A binder for this site on a PIN domain-containing protein from Actinomycetota had to hold a largely helical surface on which alanines and other aliphatic residues lay among charged side chains and adjoining loops. The chemical problem was to shield nonpolar surface from water without leaving polar groups buried and unpaired.

Target sequence: MTAGPLLLYLDQNYLSGIAKGKPAFRELEPVLRAAVAAGAVAVPESAVHHAESAPRPDLGLLELLRELSGGLRLPDEPDAAGRAIVRRLQSTIAAEHPGRQARPGDRADLRALAVALPRCRLVTCDAFMADVVRRTRLDLRHRAELYTGRRADVHRLRERLAALAPESARW

Starting minibinder, 70 residues: MSSYTIVKVKIKDGSLPPFTYVVVLFPDGTAVVFPVPREEEPSEETRRRVRRRLRRIVRRLLRRYRRRLR

A model of the two together, with the target as the first chain:
């Protein structure tokens, strides 16, 4: 009995970077596609992806995501654990960033994390949210590894995926 | 856009189900090789034998790929 694939949540920023061929994302894409094709990694879709792509369908991000996911989806709504994640993150933001104005991106990030953190081993999100998740230790509680859109993190994700292929560095 | 190619390699060893690998070939002569999971682990001897064959195949694919880029 083999272990199932590692689940990787890719946020819209990662999908956009891959689609546009941005430097670090250009190097990530082939490794990601191979890991998916081999069944080492699975990239699920979420309701957040659909909502965020609706204003700009011409960018082709849902098509790219469907290629990676093969139609695999996360639940549309959070369960109790996901709702607790949102409450904990919102409380921490309010306590530690009281002057911060809520942005539409914040709501989308919270909704994504609510379904992704309990289910995905690898999660991408923006740097602000990643910091809040780490401060709450919710990444540790849910055994999730976080990656931001910073170039170093994109490279780190590439290396993480390549490590699932133990013979890759020896050829 | 970055240059690469992805190929699937199948290696048959005796009566066992084929060993399948997804291989990414890069122009710089490196490769990333993902084994497709198997339901049962092969013996260590079989694993070593298949791996030796895989290495030869990947090196040949890299040489062929790099020649096409010229």
């Amino acid at each position: 009995m083999t272990a199932g694939p590692l689940l990787l949540y890719l946020d819209q920023n990662y999908l956009s970077g891959i689609a546009k061929g941005k430097p670090a994302f250009r190097e990530l894409e082939p490794v990601l596609r191979a890991a998916v094709a081999a069944g080492a990694v699975a990239v699920p879709e979420s309701a957040v992806h659909h909502a965020e792509s609706a204003p700009r369908p011409d960018l082709g991000l849902l098509e790219l995501l469907r290629e990676l996911s093969g139609g695999l989806r996360l639940p549309d709504e959070p369960d109790a654990a996901g709702r607790a994640i949102v409450r904990r993150l919102q409380s921490t933001i309010a306590a530690e960033h009281p002057g911060r104005q809520a942005r539409p991106g914040d709501r989308a990030d919270l909704r994504a994390l609510a379904v992704a953190l309990p289910r995905c081993r690898l999660v991408t999100c923006d740097a602000f949210m990643a910091d809040v998740v780490r401060r709450t230790r919710l990444d540790l509680r849910h055994r999730a590894e976080l990656y931001t859109g910073r170039r170093a993190d994109v490279h780190r994700l590439r290396e993480r995926l390549a490590a699932l292929a133990p013979e890759s560095a020896r050829w | 856009m970055s240059s690469y190619t992805i190929v699937k390699v199948k290696i048959k060893d005796g009566s066992l189900p084929p060993f399948t690998y997804v291989v990414v070939l890069f122009p710089d002569g490196t490769a990333v090789v993902f084994p497709v999971p198997r339901e049962e682990e092969p013996s260590e001897e079989t694993r070593r034998r298949v791996r030796r064959r895989l290495r030869r195949i990947v090196r040949r694919l890299l040489r062929r790929y790099r020649r096409r880029l010229r």

All structures and outcomes described here were computed, and none was measured. Each trial applied one or two edits to the best binder so far, the incumbent, and was judged against it.

## Trial 1: S2D/R59K

Binder Ser2, in a loop, rested against target Arg26, and Arg59, in the binder's helix, grazed target Trp171. In summary, S2D/R59K was predicted to be a neutral change, and it was not kept. Neither new residue held a lasting contact. Binder Val33 gained a backbone hydrogen bond to target Ser168 while binder Ile6 left target Arg33, so small gains and losses may have cancelled.

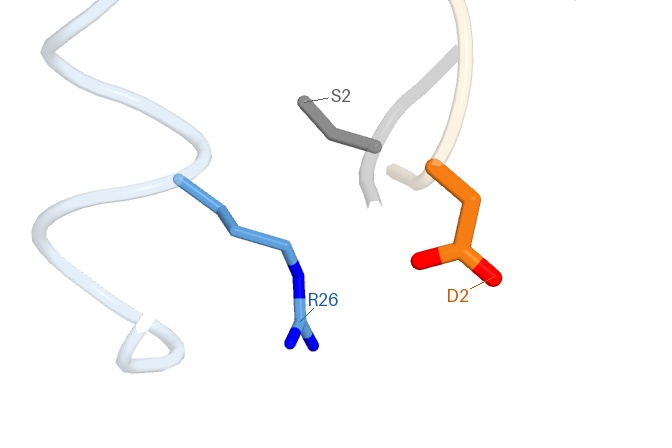
S2D beside target Arg26, with the old side chain in gray, the new one in orange and the target in blue. In every panel, a dashed line is a polar contact in that particular model; the text goes by what most predictions agree on, which may be fewer bonds.

## Trial 2: F34L/L54M

Phe34, on the binder's third strand, sat among target Val31, Ala34, Ala35, Ala38, Leu161, Leu164 and Ala165, while Leu54 in its helix met target Trp171. In the F34L/L54M mutant, predicted binding was diminished, and the edits were dropped. Met54 still met Trp171, but Leu34 retained only target Ala34, Ala35 and Leu164, and binder Ile6 lost its contacts. Poorer filling of this nonpolar pocket was the likely cause, although the edits were not separated.

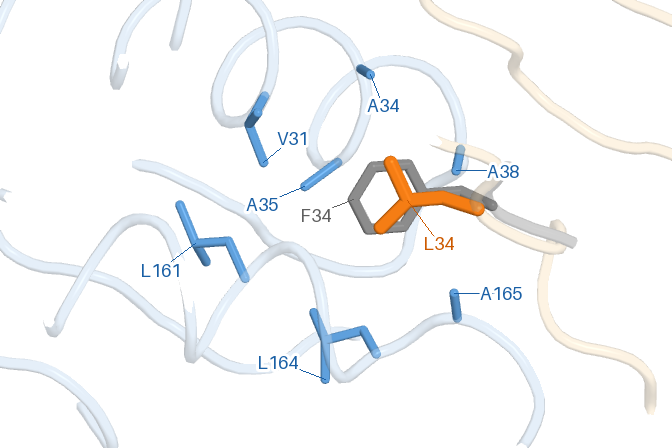
F34L among target Val31, Ala34, Ala35, Ala38, Leu161, Leu164 and Ala165.

## Trial 3: V22L/F34Y

Val22, on the binder's second strand, covered target Ala34, Ala37 and Ala38, beside the pocket holding binder Phe34. Once V22L/F34Y was made, the binder was expected to grip far more loosely than the incumbent, which stayed in place. The complex could not be modelled reliably. A buried tyrosine hydroxyl, crowding by leucine, or both may have been responsible.

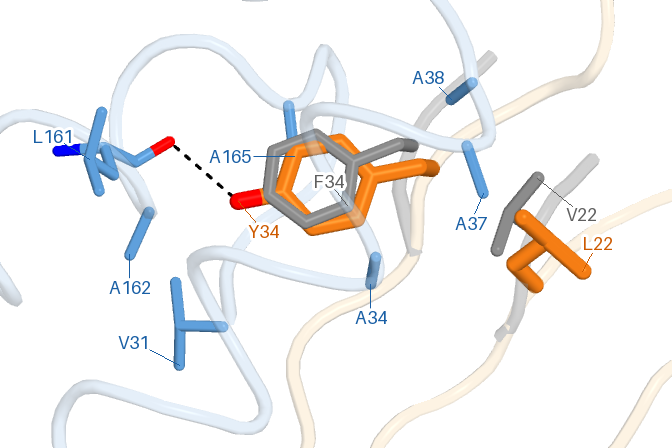
V22L/F34Y with target Val31, Ala34, Ala37, Ala38, Leu161, Ala162 and Ala165.

## Trial 4: F34A

This edit removed the ring of binder Phe34 from between the target helices bearing Val31 and Leu161. The prediction for F34A was a large setback, and it was discarded. No dependable binding mode emerged, presumably because a methyl group could not replace the nonpolar surface that the ring had buried.

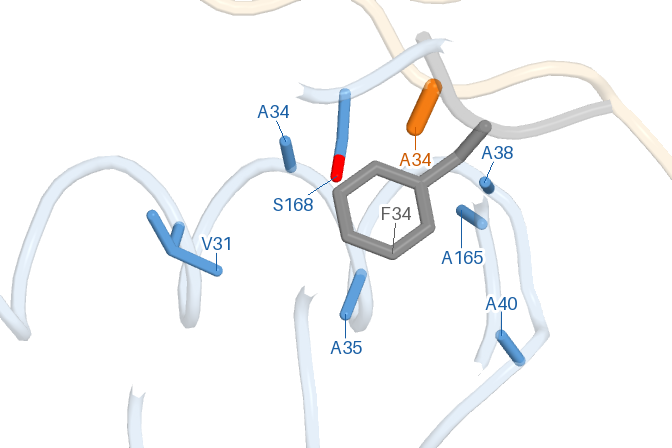
F34A with target Val31, Ala34, Ala35, Ala38 and Ala165.

## Trial 5: V33A/P37V

On the binder's third strand, Val33 lay against target Trp171 and Pro37 against target Thr2. The V33A/P37V mutant showed greatly enhanced binding in the prediction and became the incumbent. Both contacts persisted, and Ala33 formed a backbone hydrogen bond to target Ser168, although binder Ile6 lost target Arg33 and Ala34. A smaller side chain may have let the strand settle closer, but this trial alone could not apportion the credit.

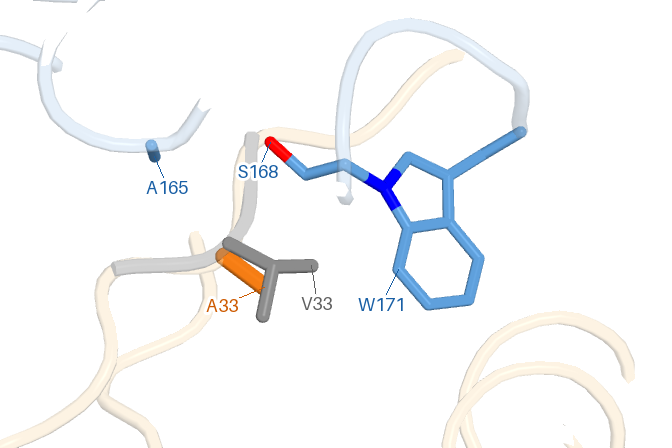
V33A with target Ala165, Ser168 and Trp171.

## Trial 6: A33S

Binder Ala33, which touched target Trp171 and bonded through its backbone to target Ser168, received a hydroxyl group. With A33S made, the modelled grip was far looser than the incumbent's, and alanine was retained. The binder could not be placed with confidence. Stripping water from a hydroxyl next to the tryptophan ring was a plausible cost.

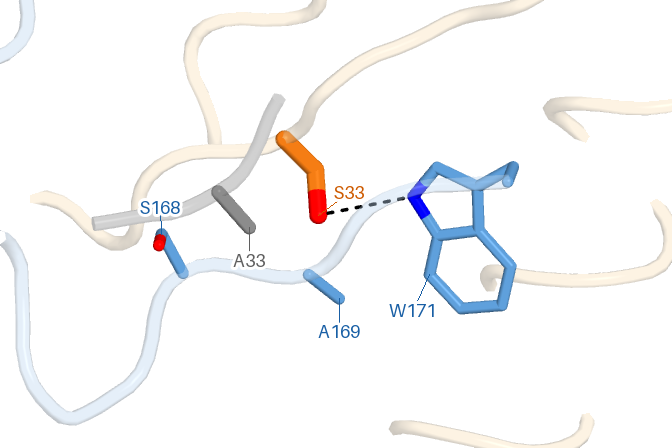
A33S with target Ser168, Ala169 and Trp171.

## Trial 7: E41M

Glu41, in a binder loop, had no persistent contact with the target. E41M was computed to be a neutral change and was not adopted. Methionine found no partner either, suggesting that this position lay outside the working interface.

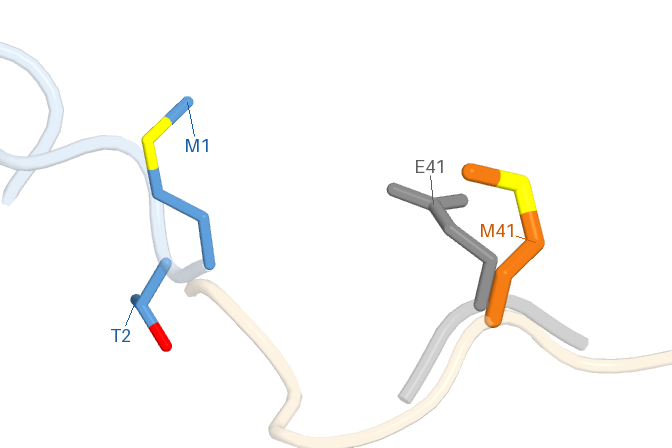
E41M with target Met1 and Thr2.

## Trial 8: V37P

Binder Val37, in contact with target Thr2, was returned to proline. Predicted target binding was enhanced in the V37P mutant, which became the incumbent. Pro37 only brushed target Ala38 and Gly39, but binder Ile6 recovered target Arg33 and Ala34, and binder Val24 also reached that alanine. Proline's restricted backbone may have seated the sheet better. Because V33A was now the only difference from the start, the earlier gain could be assigned to it.

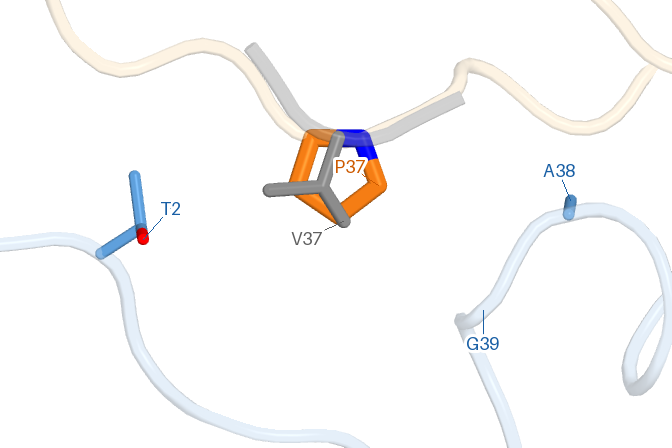
V37P with target Thr2, Ala38 and Gly39.

## Trial 9: F34D/R59L

Binder Phe34 filled the nonpolar pocket, while binder Arg59 now leaned on target Trp171 and hydrogen-bonded to its backbone. After F34D/R59L, the binder was expected to hold far more loosely than the incumbent, and both edits were rejected. No reliable complex was obtained. Burying a carboxylate among aliphatic groups was probably costly, though loss of the arginine contacts may have contributed.

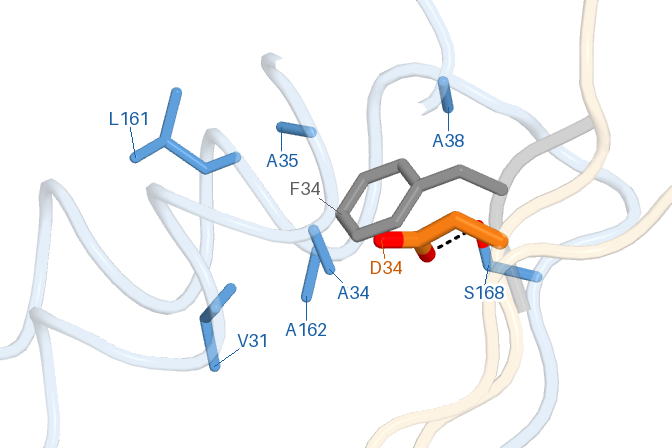
F34D with target Val31, Ala34, Ala35, Ala38, Leu161 and Ala162.

## Trial 10: V32I

Val32, on the binder's third strand, rested on target Ser168. V32I amounted to a predicted improvement and was carried forward. Ile32 made glancing contacts with target Val31, Ala162, Ala165 and Ala169. Its extra carbon may have extended nonpolar coverage while keeping the branching that suits a strand, but such light contacts explained the gain only in part.

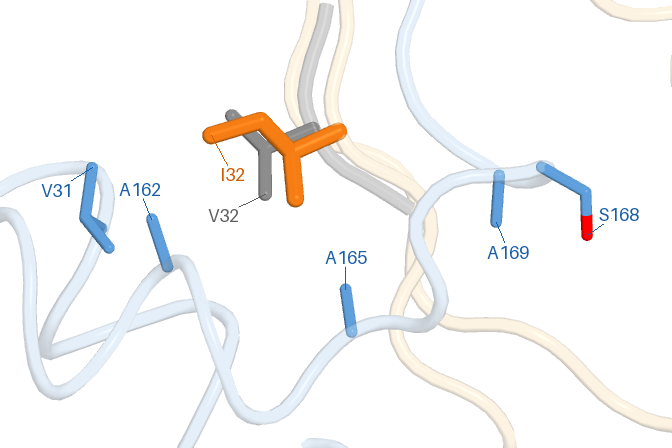
V32I with target Val31, Ala162, Ala165, Ser168 and Ala169.

## Trial 11: V58F

Val58, in the binder's helix, lay against target Trp171. Modelled binding was diminished in the V58F mutant, so valine stayed. Phe58 touched the same tryptophan, leaving the loss unexplained by contacts alone; the larger ring may have fitted awkwardly.

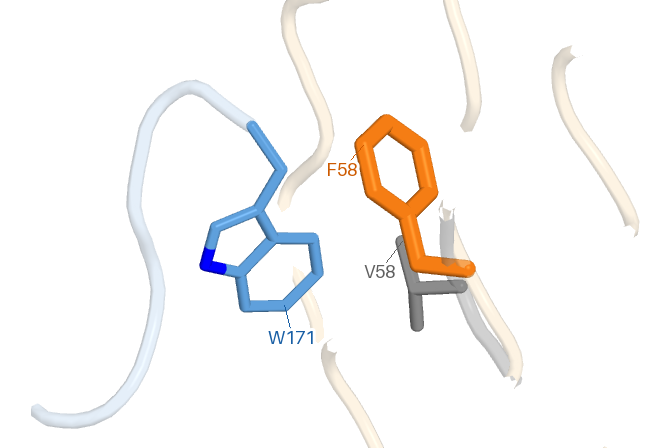
V58F beside target Trp171.

## Trial 12: E39S

Glu39, in a binder loop, only skimmed target Thr2. Once E39S was made, the binder was predicted to grip about as tightly as the incumbent, which was retained. Ser39 made the same faint contact, and binder Ile32 picked up target Arg170. The charge at this peripheral position apparently mattered little.

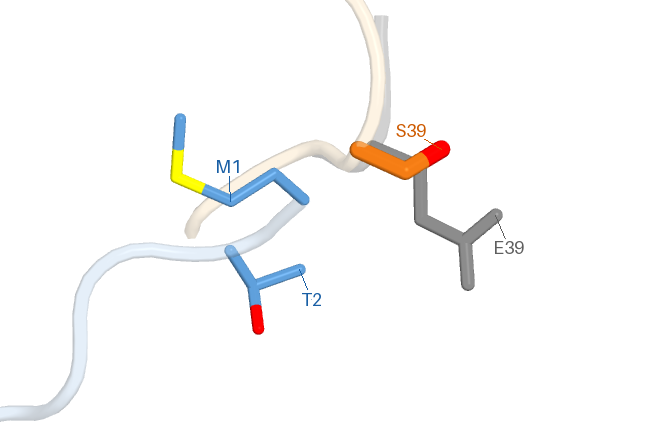
E39S with target Met1 and Thr2.

## Trial 13: A33S

Serine was introduced again, now beside binder Ile32, where Ala33 lightly touched target Ala165, Pro166, Ala169 and Trp171. The computed result for A33S was a large setback, and it was not kept. The variant again lacked a trustworthy binding mode, suggesting that a polar group was poorly tolerated here with either neighbor at position 32.

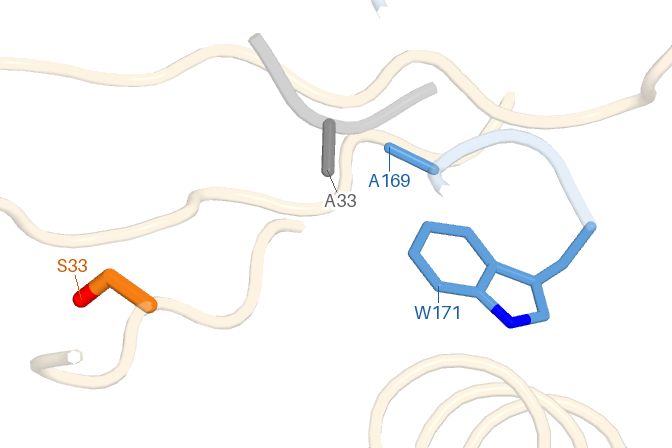
A33S laid onto the earlier design's pose, with target Ala169 and Trp171.

## Trial 14: R55L

Arg55, in the binder's helix, lay alongside target Trp171. In the R55L mutant, predicted binding was preserved, and the incumbent was unchanged. Leu55 kept that contact, while binder Ser2 and Ile32 reached target Arg26 and Arg170, respectively. Arginine had probably contributed here through nonpolar contact more than through charge.

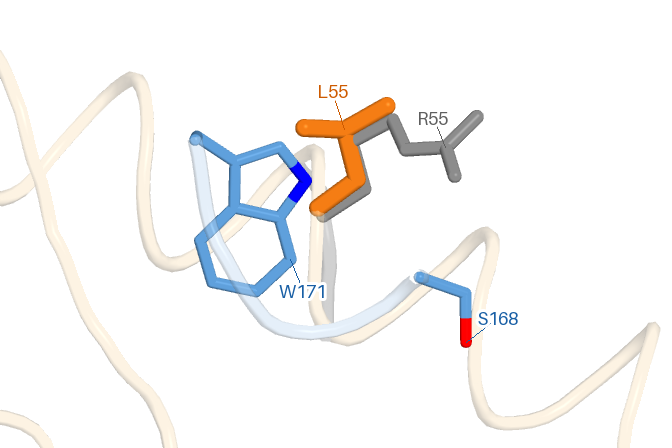
R55L with target Ser168 and Trp171.

## Trial 15: F34M

Methionine replaced binder Phe34, whose pocket by now also included target Ala162. With F34M in place, the binder was expected to grip far more loosely than the incumbent, and phenylalanine was kept. Met34 no longer reached target Val31, Leu161 or Ala162, and binder Ile6 and Val24 both lost target Ala34. Hydrophobicity alone seemed insufficient without the breadth and rigidity of the ring.

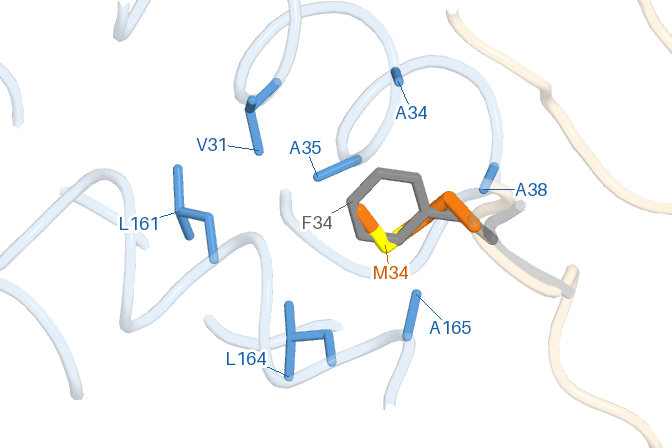
F34M among target Val31, Ala34, Ala35, Ala38, Leu161, Leu164 and Ala165.

## Trial 16: F26T/T30V

Phe26, on the binder's second strand, covered target Pro30, and Thr30, on its third, grazed target Trp171. Taken together, F26T/T30V was a neutral change in the prediction and was not adopted. Thr26 had only a faint contact with target Arg158, whereas Val30 settled against Trp171 and binder Ile32 reached target Arg170. These shifts may have offset one another, or each may have mattered little.

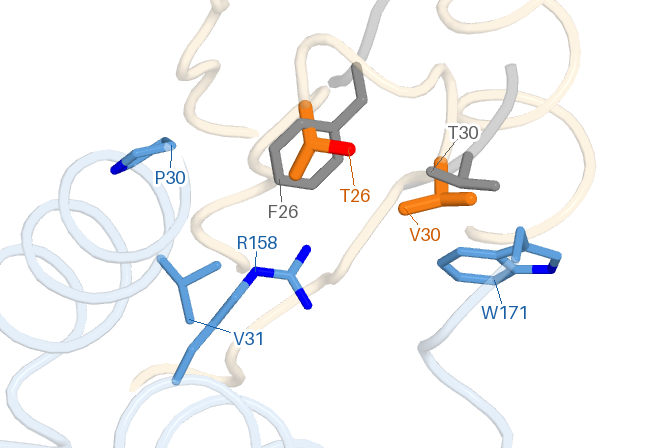
F26T/T30V with target Pro30, Val31, Arg158 and Trp171.

## The resulting design

The best design came from trial 10 and differed from the start by V32I/V33A. It was predicted to bind far better than the starting design, with a confidently modelled interface.

Final sequence: MSSYTIVKVKIKDGSLPPFTYVVVLFPDGTAIAFPVPREEEPSEETRRRVRRRLRRIVRRLLRRYRRRLR

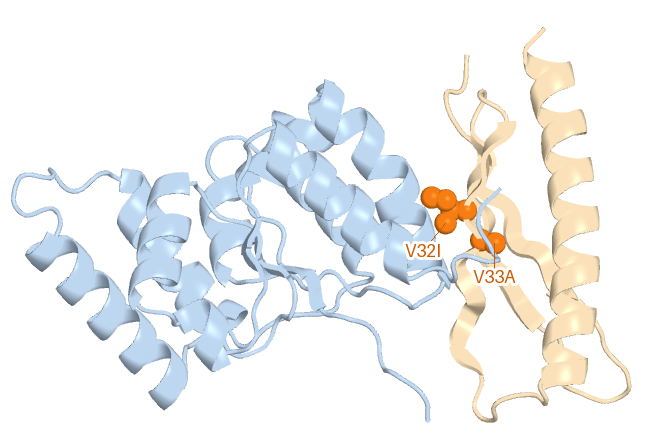
The final complex, with the target in pale blue, the binder in pale orange and the side chains changed by V32I/V33A as orange spheres.

The predictions favored a phenyl ring at binder position 34, filling the pocket formed by target Val31, Ala34, Ala35, Ala38, Leu161, Ala162, Leu164 and Ala165. On the same strand they favored a small, nonpolar alanine at 33, isoleucine over valine at 32, and proline over valine at 37. Around this center, binder Tyr4, Ile6, Val22, Val24, Phe26 and Val36 gave largely nonpolar cover to the target helix from Pro30 to Ala38. Target Trp171 formed a second focus, held by a backbone hydrogen bond with binder Ala31 and by the side chains of binder Leu54, Arg55 and Val58, with leucine serving about as well at 55.

Edits at binder loop positions 2, 39 and 41 made little predicted difference. The predictions argued against serine at 33, a bulky phenylalanine at 58, and alanine or methionine at 34. Leucine, tyrosine and aspartate at 34 also fared poorly, although each was tested only alongside another edit.